Scientist: The target is a bacterial tetratricopeptide repeat protein.

Target sequence: MKHYSKILNAEKSSKIFRERADCYAALNKIDNAINDYTSAISIELDNPVYYCERAELYIKKSNYKAALEDCNDALEINSNCSIAFLLKGISLAELGDIYSGINNISSCININKWCARAYYHRAVLKEQISKKDAKLDYWQAAHIGYSDALQRYRKLENIK

Starting binder: SLSESDREIREELFEFLDDLLEEIRRLKRELAETTDPEERRRIKANLAQAKQRFKYNIEFGVAQKDDYGISEEALDDFRRRFQEALQ

A model of the two together, with the target as the first chain:
């Protein structure tokens, strides 16, 4: 009786921590949100969504090493987690590895061809190598749903 | 002359156009099999969006054809396949 009630309460506690973390993140209380996602993870270890949500927050804090670790943990749980590939690519690029960043974001796109955010971020990275090479990715981002990318494309469209 | 990077970009565009044609064909099949009015509205909206994305990517190909070595023949083939997918 007590053992089953403790298990049910633990699962309820993970959802409560996740919901409070979402609220803290919306209020821009990043450390509080990270702490609550960490508590949710300690209860529900095999949920890649919690790792991805915490990685997002680590990126907001410019803690790219911690974000990368969370992305790797999410991918260990679900190797087809497209958002984890995106966040990993962003984190690797911020740590100085632009080409690994592009490769990971390309893996995100291969899993989810309609992720405008992925095309946008890959374009930003490609632009650091060649402004011409970024043109198609900005175009795709704009026309899938990230319309601000169209302005970036137009600045580049006449570059040869 | 066309660099390896330019050829890769052309290939990415062509893959995206192919994916959009397949998405359009899939949505047309789904619409033919669906009778619920709310679901039909959703499918029609997705189909309209896929058609618009296809047209935008043809526009990119036209505007950038010399930069990436995109032949008018290839663009005309995609246009023909698009019209066939709509029938």

Colleague: Every structure and outcome here comes from prediction, and none has been measured.

Scientist: What happens with F60K and Q64E together, in the binder's second helix?

Colleague: The variant ranks far below the starting design, which stays as the template. Binder Phe60 lies against the target's Lys135, Leu136, Trp139 and Tyr153, while Gln64 hydrogen-bonds to Lys135, Tyr153 and the backbone of Glu157. With both replaced by charged residues, no reliable pose emerges. This round can't separate their effects.

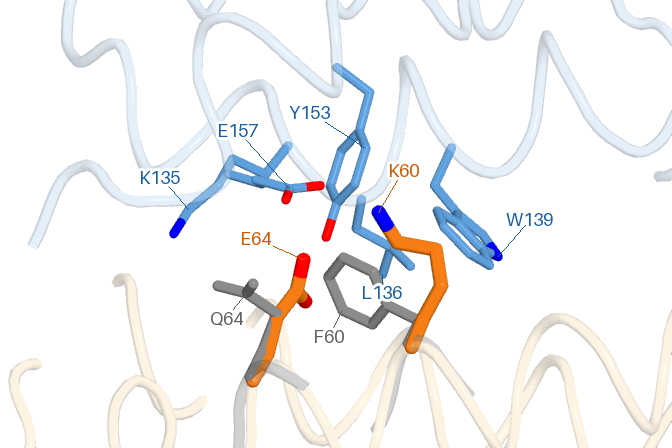
F60K and Q64E laid onto the earlier pose, with old side chains gray, new ones orange, and target residues Lys135, Leu136, Trp139, Tyr153 and Glu157 blue. Each close-up shows one of several predicted models, with close polar atoms joined by dashes; the text follows the consensus of the predictions, so the two can differ.

Scientist: And D67T, further along the binder?

Colleague: The modelled interface deteriorates sharply. Asp67 forms a salt bridge with the target's Lys135, rests against Lys132 and hydrogen-bonds to it through the backbone. The neutral threonine keeps no lasting contact, and binder Tyr56 also loses its packing on the target's Trp139. The effect therefore seems to reach beyond the mutated site.

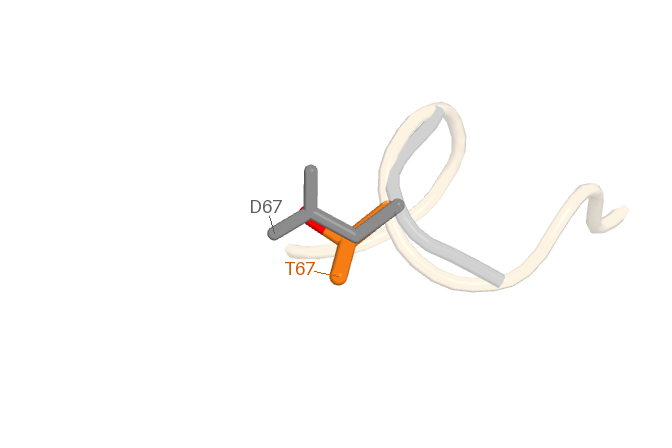
D67T, with the old binder laid onto the new pose and no target residue near enough to draw.

Scientist: How about N57H with D67Y?

Colleague: That pair scores far below the template. Binder Asn57 hydrogen-bonds to the target's Gln140, whereas histidine just leans on Gln140 and Trp139. Tyr67 gives up the Lys135 salt bridge, but touches Lys132, Ile159 and Lys160 and hydrogen-bonds to the backbone of the latter two. Binder Glu12 also gains contact with Leu136. The new contacts may not compensate for the lost polar ones, though neither mutation can be singled out.

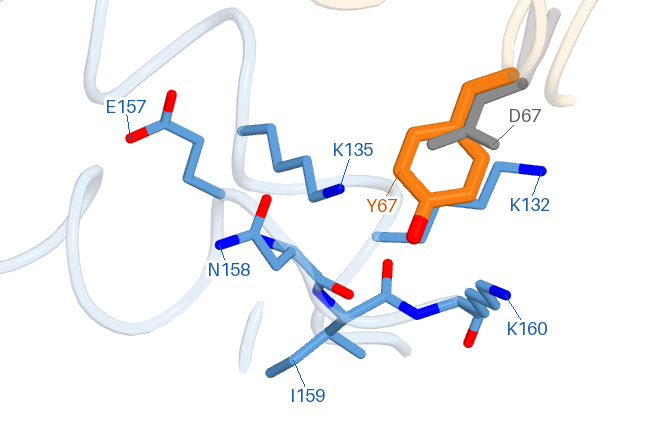
D67Y with target residues including Lys132, Lys135, Ile159 and Lys160.

Scientist: What does F60K do by itself?

Colleague: It is predicted to weaken binding greatly. The phenylalanine's packing against the target's Leu136, Trp139, Tyr153 and Lys135 gives way to an uncertain placement of the binder. Lysine removes a flat, nonpolar ring and brings a positive charge near Lys135, so it is probably a poor match for this patch. This mutation alone is enough to account for the first round's result.

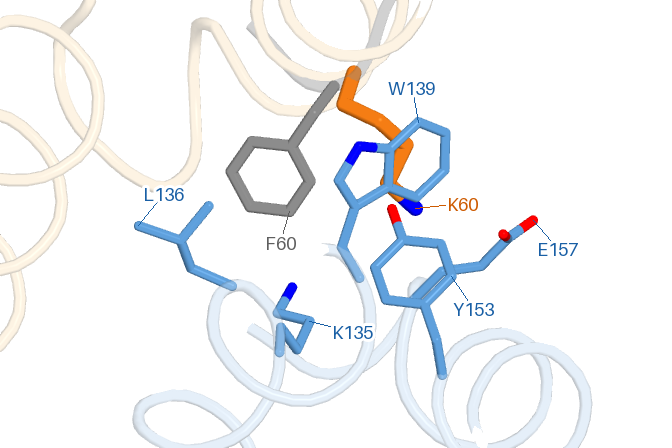
F60K laid onto the earlier pose, beside target residues Lys135, Leu136, Trp139 and Tyr153.

Scientist: In the binder's first helix, what about D6W and L13W?

Colleague: Together they are expected to reduce affinity substantially. Asp6 pairs with the target's Lys132, and Leu13 sits against Leu136. With tryptophan at both positions, the binder has no dependable pose. Losing the charge pair could be responsible, as could crowding by the large rings.

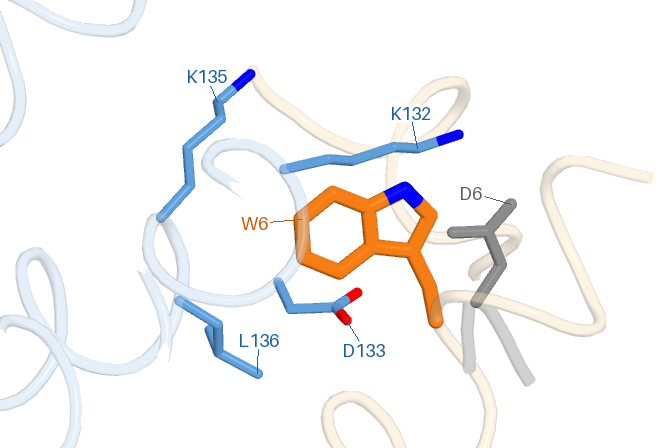
D6W with target residues Lys132, Asp133, Lys135 and Leu136.

Scientist: And D6L alone?

Colleague: It ranks far lower than the template. Binder Asp6 sits near the target's Asp133, a like charge, so a neutral residue might seem a relief. But leucine also forfeits the salt bridge to Lys132, and the predicted pose becomes unreliable. I infer that the attraction matters more than the repulsion, which would also fit the tryptophan variant.

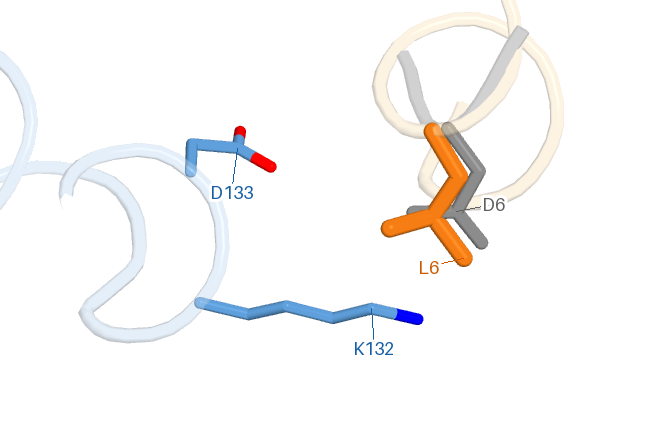
D6L laid onto the earlier pose, next to target residues Lys132 and Asp133.

Scientist: What comes of combining Y56D and D67T?

Colleague: The modelled interface improves, and this becomes the template. In the binder's second helix, Tyr56 packs against the target's Trp139 and His143. Aspartate keeps the His143 contact and the backbone hydrogen bond to Trp139, but no longer packs on that ring. Thr67 rests on Lys132, without the old hydrogen bond or the Lys135 salt bridge.

Other binder residues shift too. Phe16 and Arg53 leave the target's Ile144 and gain Tyr119 and Trp114, respectively, while Glu12 loses its salt bridge to Lys126 and picks up Leu136.

Since D67T alone fares so poorly, Y56D makes the difference when Thr67 is present, and the salt bridge at 67 appears dispensable. Perhaps the smaller residue at 56 lets the helices settle differently, but the contacts don't establish that, and Y56D is untested alone.

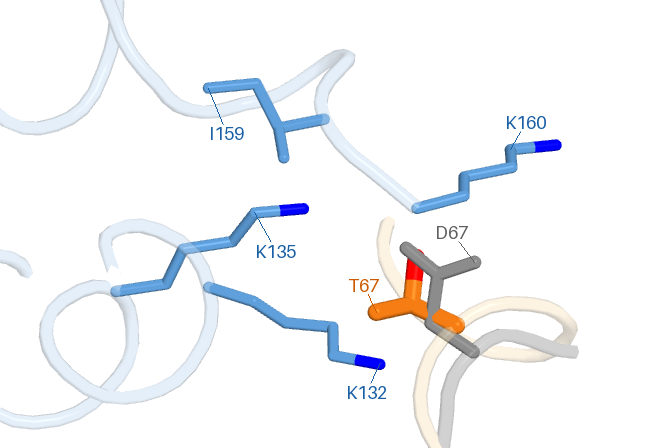
D67T with target residues Lys132, Lys135, Ile159 and Lys160.

Scientist: On that template, what does A63R do?

Colleague: The ranking is essentially unchanged, so the mutation isn't kept. Ala63, in the binder's second helix, only grazes the target's Tyr153. Arginine reaches Trp139 and forms a salt bridge with Glu157. Those contacts bring no evident benefit, possibly because ordering a long side chain and stripping water from its charge offsets the gain.

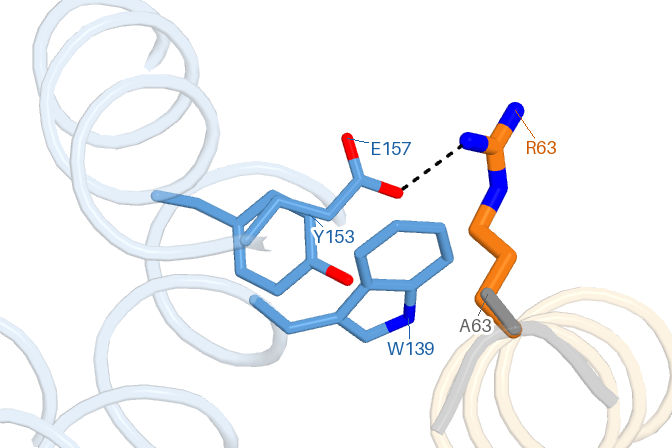
A63R with target residues Trp139, Tyr153 and Glu157.

Scientist: What about I9M, in the first helix?

Colleague: This one scores below the template. Binder Ile9 packs against the target's Leu136, while methionine lies against Asp133 instead. Binder Glu12 recovers its salt bridge with Lys126, but that doesn't make up the difference. A branched hydrophobic side chain against leucine is probably a better match than a flexible one against a charged residue.

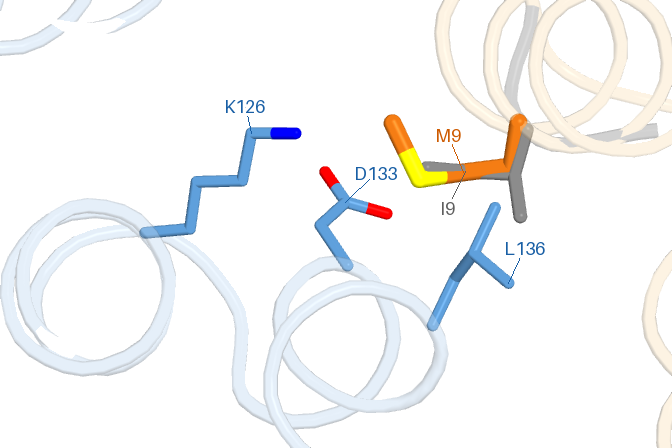
I9M with target residues Lys126, Asp133 and Leu136.

Scientist: How does Q64E fare without a partner mutation?

Colleague: It ranks about level with the template and isn't carried forward. Like the binder's glutamine, glutamate packs on the target's Lys135 and hydrogen-bonds to Tyr153. It loses the hydrogen bond to the Glu157 backbone, but packs on Tyr153 and forms salt bridges with Lys135 and Lys160. Binder Thr67 now touches Lys160 as well. It looks like an even trade between polar side chains of similar shape.

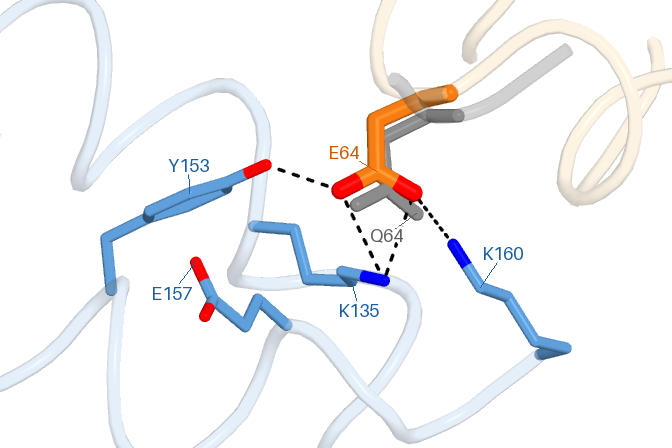
Q64E with target residues Lys135, Tyr153, Glu157 and Lys160.

Scientist: And Q64W with T67W?

Colleague: Predicted binding weakens drastically. Binder Gln64 hydrogen-bonds to the target's Lys135, Tyr153 and Glu157 backbone, and Thr67 rests on Lys132. With the tryptophans, no trustworthy arrangement is found. They may be too bulky for this lysine-rich edge, or disrupt its polar bonding, but their individual effects are unknown.

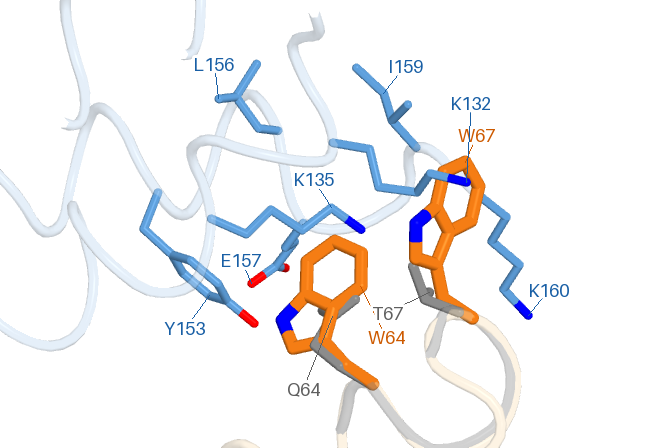
Q64W and T67W laid onto the earlier pose, with target residues including Lys132, Lys135, Tyr153, Glu157 and Lys160.

Scientist: What happens with R53Y, in the second helix?

Colleague: The modelled interface deteriorates badly. In the template, binder Arg53 lies against the target's Trp114, and tyrosine leaves the whole pose in doubt. Arginine is long, flexible and positively charged, which can suit an aromatic surface. A rigid, neutral ring may be unable to take its place, though there are no reliable new contacts to confirm that.

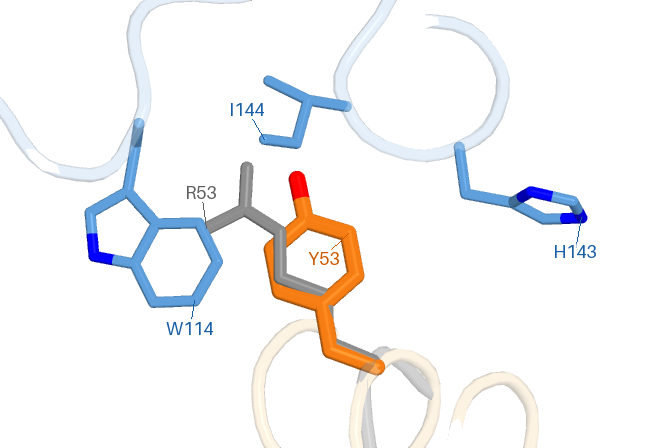
R53Y laid onto the earlier pose, near target residues Trp114, His143 and Ile144.

Scientist: And K65A?

Colleague: It scores about the same, and the template stays. Neither lysine nor alanine at this binder position makes lasting contact with the target, which probably explains the indifference.

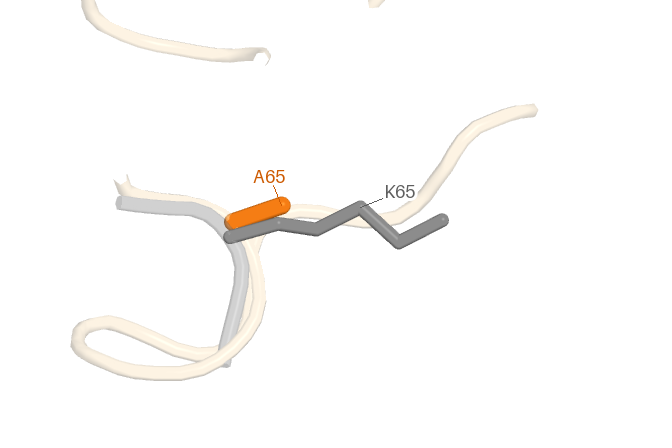
K65A, with no target residue close enough to be drawn.

Scientist: What about E12D together with F60L?

Colleague: A large drop in affinity is expected. Binder Glu12 forms a salt bridge with the target's Arg122 and touches Leu136, while Phe60 covers the patch around Trp139. The variant has no well-defined pose. Both mutations look conservative, but aspartate has less reach and leucine lacks the broad aromatic face. Either or both could be responsible.

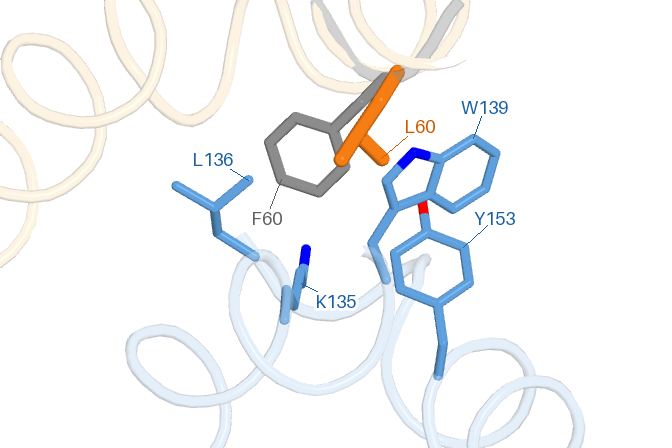
F60L laid onto the earlier pose, with target residues Lys135, Leu136, Trp139 and Tyr153.

Scientist: What does F16I do, in the first helix?

Colleague: It is predicted to strengthen binding, and becomes the template. Binder Phe16 touches the target's Tyr119, Leu136 and Gln140, whereas isoleucine retains only Gln140. Meanwhile, binder Glu23 and Gln49 come to rest against the target's Trp114, with Glu23 also hydrogen-bonding to it. The smaller side chain may let both helices approach that loop more closely.

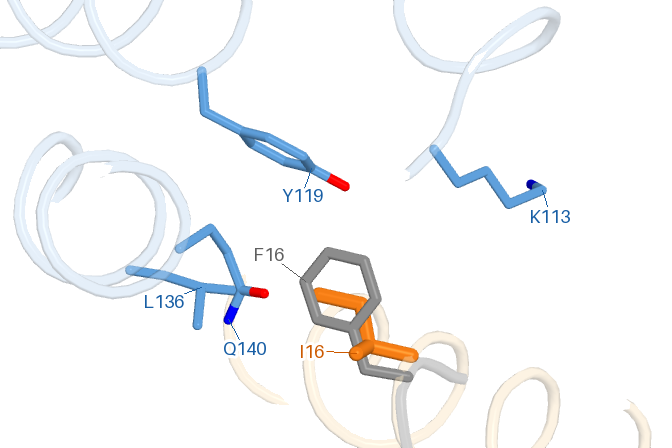
F16I with target residues Lys113, Tyr119, Leu136 and Gln140.

Scientist: Which design ranks highest overall?

Colleague: The one carrying F16I, Y56D and D67T. It ranks far above the start, with a confidently predicted interface.

Final binder: SLSESDREIREELFEILDDLLEEIRRLKRELAETTDPEERRRIKANLAQAKQRFKDNIEFGVAQKDTYGISEEALDDFRRRFQEALQ

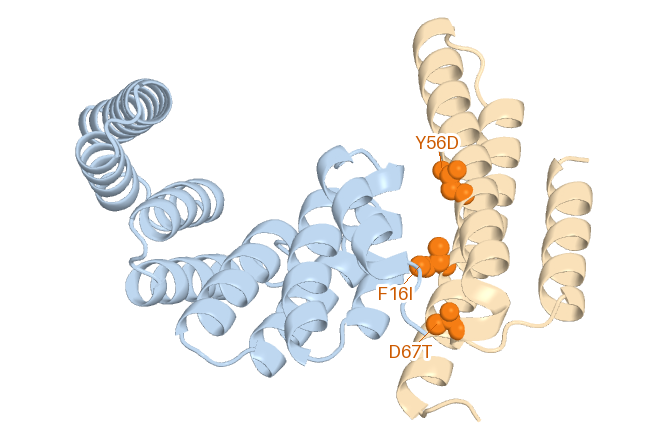
The final complex, with the target pale blue, the binder pale orange and side chains that differ from the start as orange spheres.

Scientist: So what does this target want from a binder?

Colleague: The predictions favor an aromatic Phe60 against the target's Leu136, Trp139 and Tyr153, with aliphatic Ile9 and Leu13 also covering Leu136. They favor an acidic Asp6 facing Lys132, and Arg53 against Trp114, where in the final model it also hydrogen-bonds to Tyr119, Gln140 and the Lys113 backbone. Binder Glu12 pairs with Arg122 and Lys126, Asp19 with Lys113, and Asn57 bonds to Gln140, although their separate contributions are untested.

Isoleucine is preferred to phenylalanine at binder position 16, and Asp56 is favored in combination with Thr67. Position 64 accepts glutamine or glutamate, while the changes tried at 63 and 65 make little difference.

The predictions argue against lysine at 60, leucine at 6, methionine at 9, tyrosine at 53, and Thr67 while Tyr56 remains. They also disfavor the paired tryptophans at 6 and 13 or at 64 and 67, N57H with D67Y, and E12D with F60L. Keep the anchoring residues, and judge a mutation by how the whole binder settles, because added local contacts need not improve predicted binding.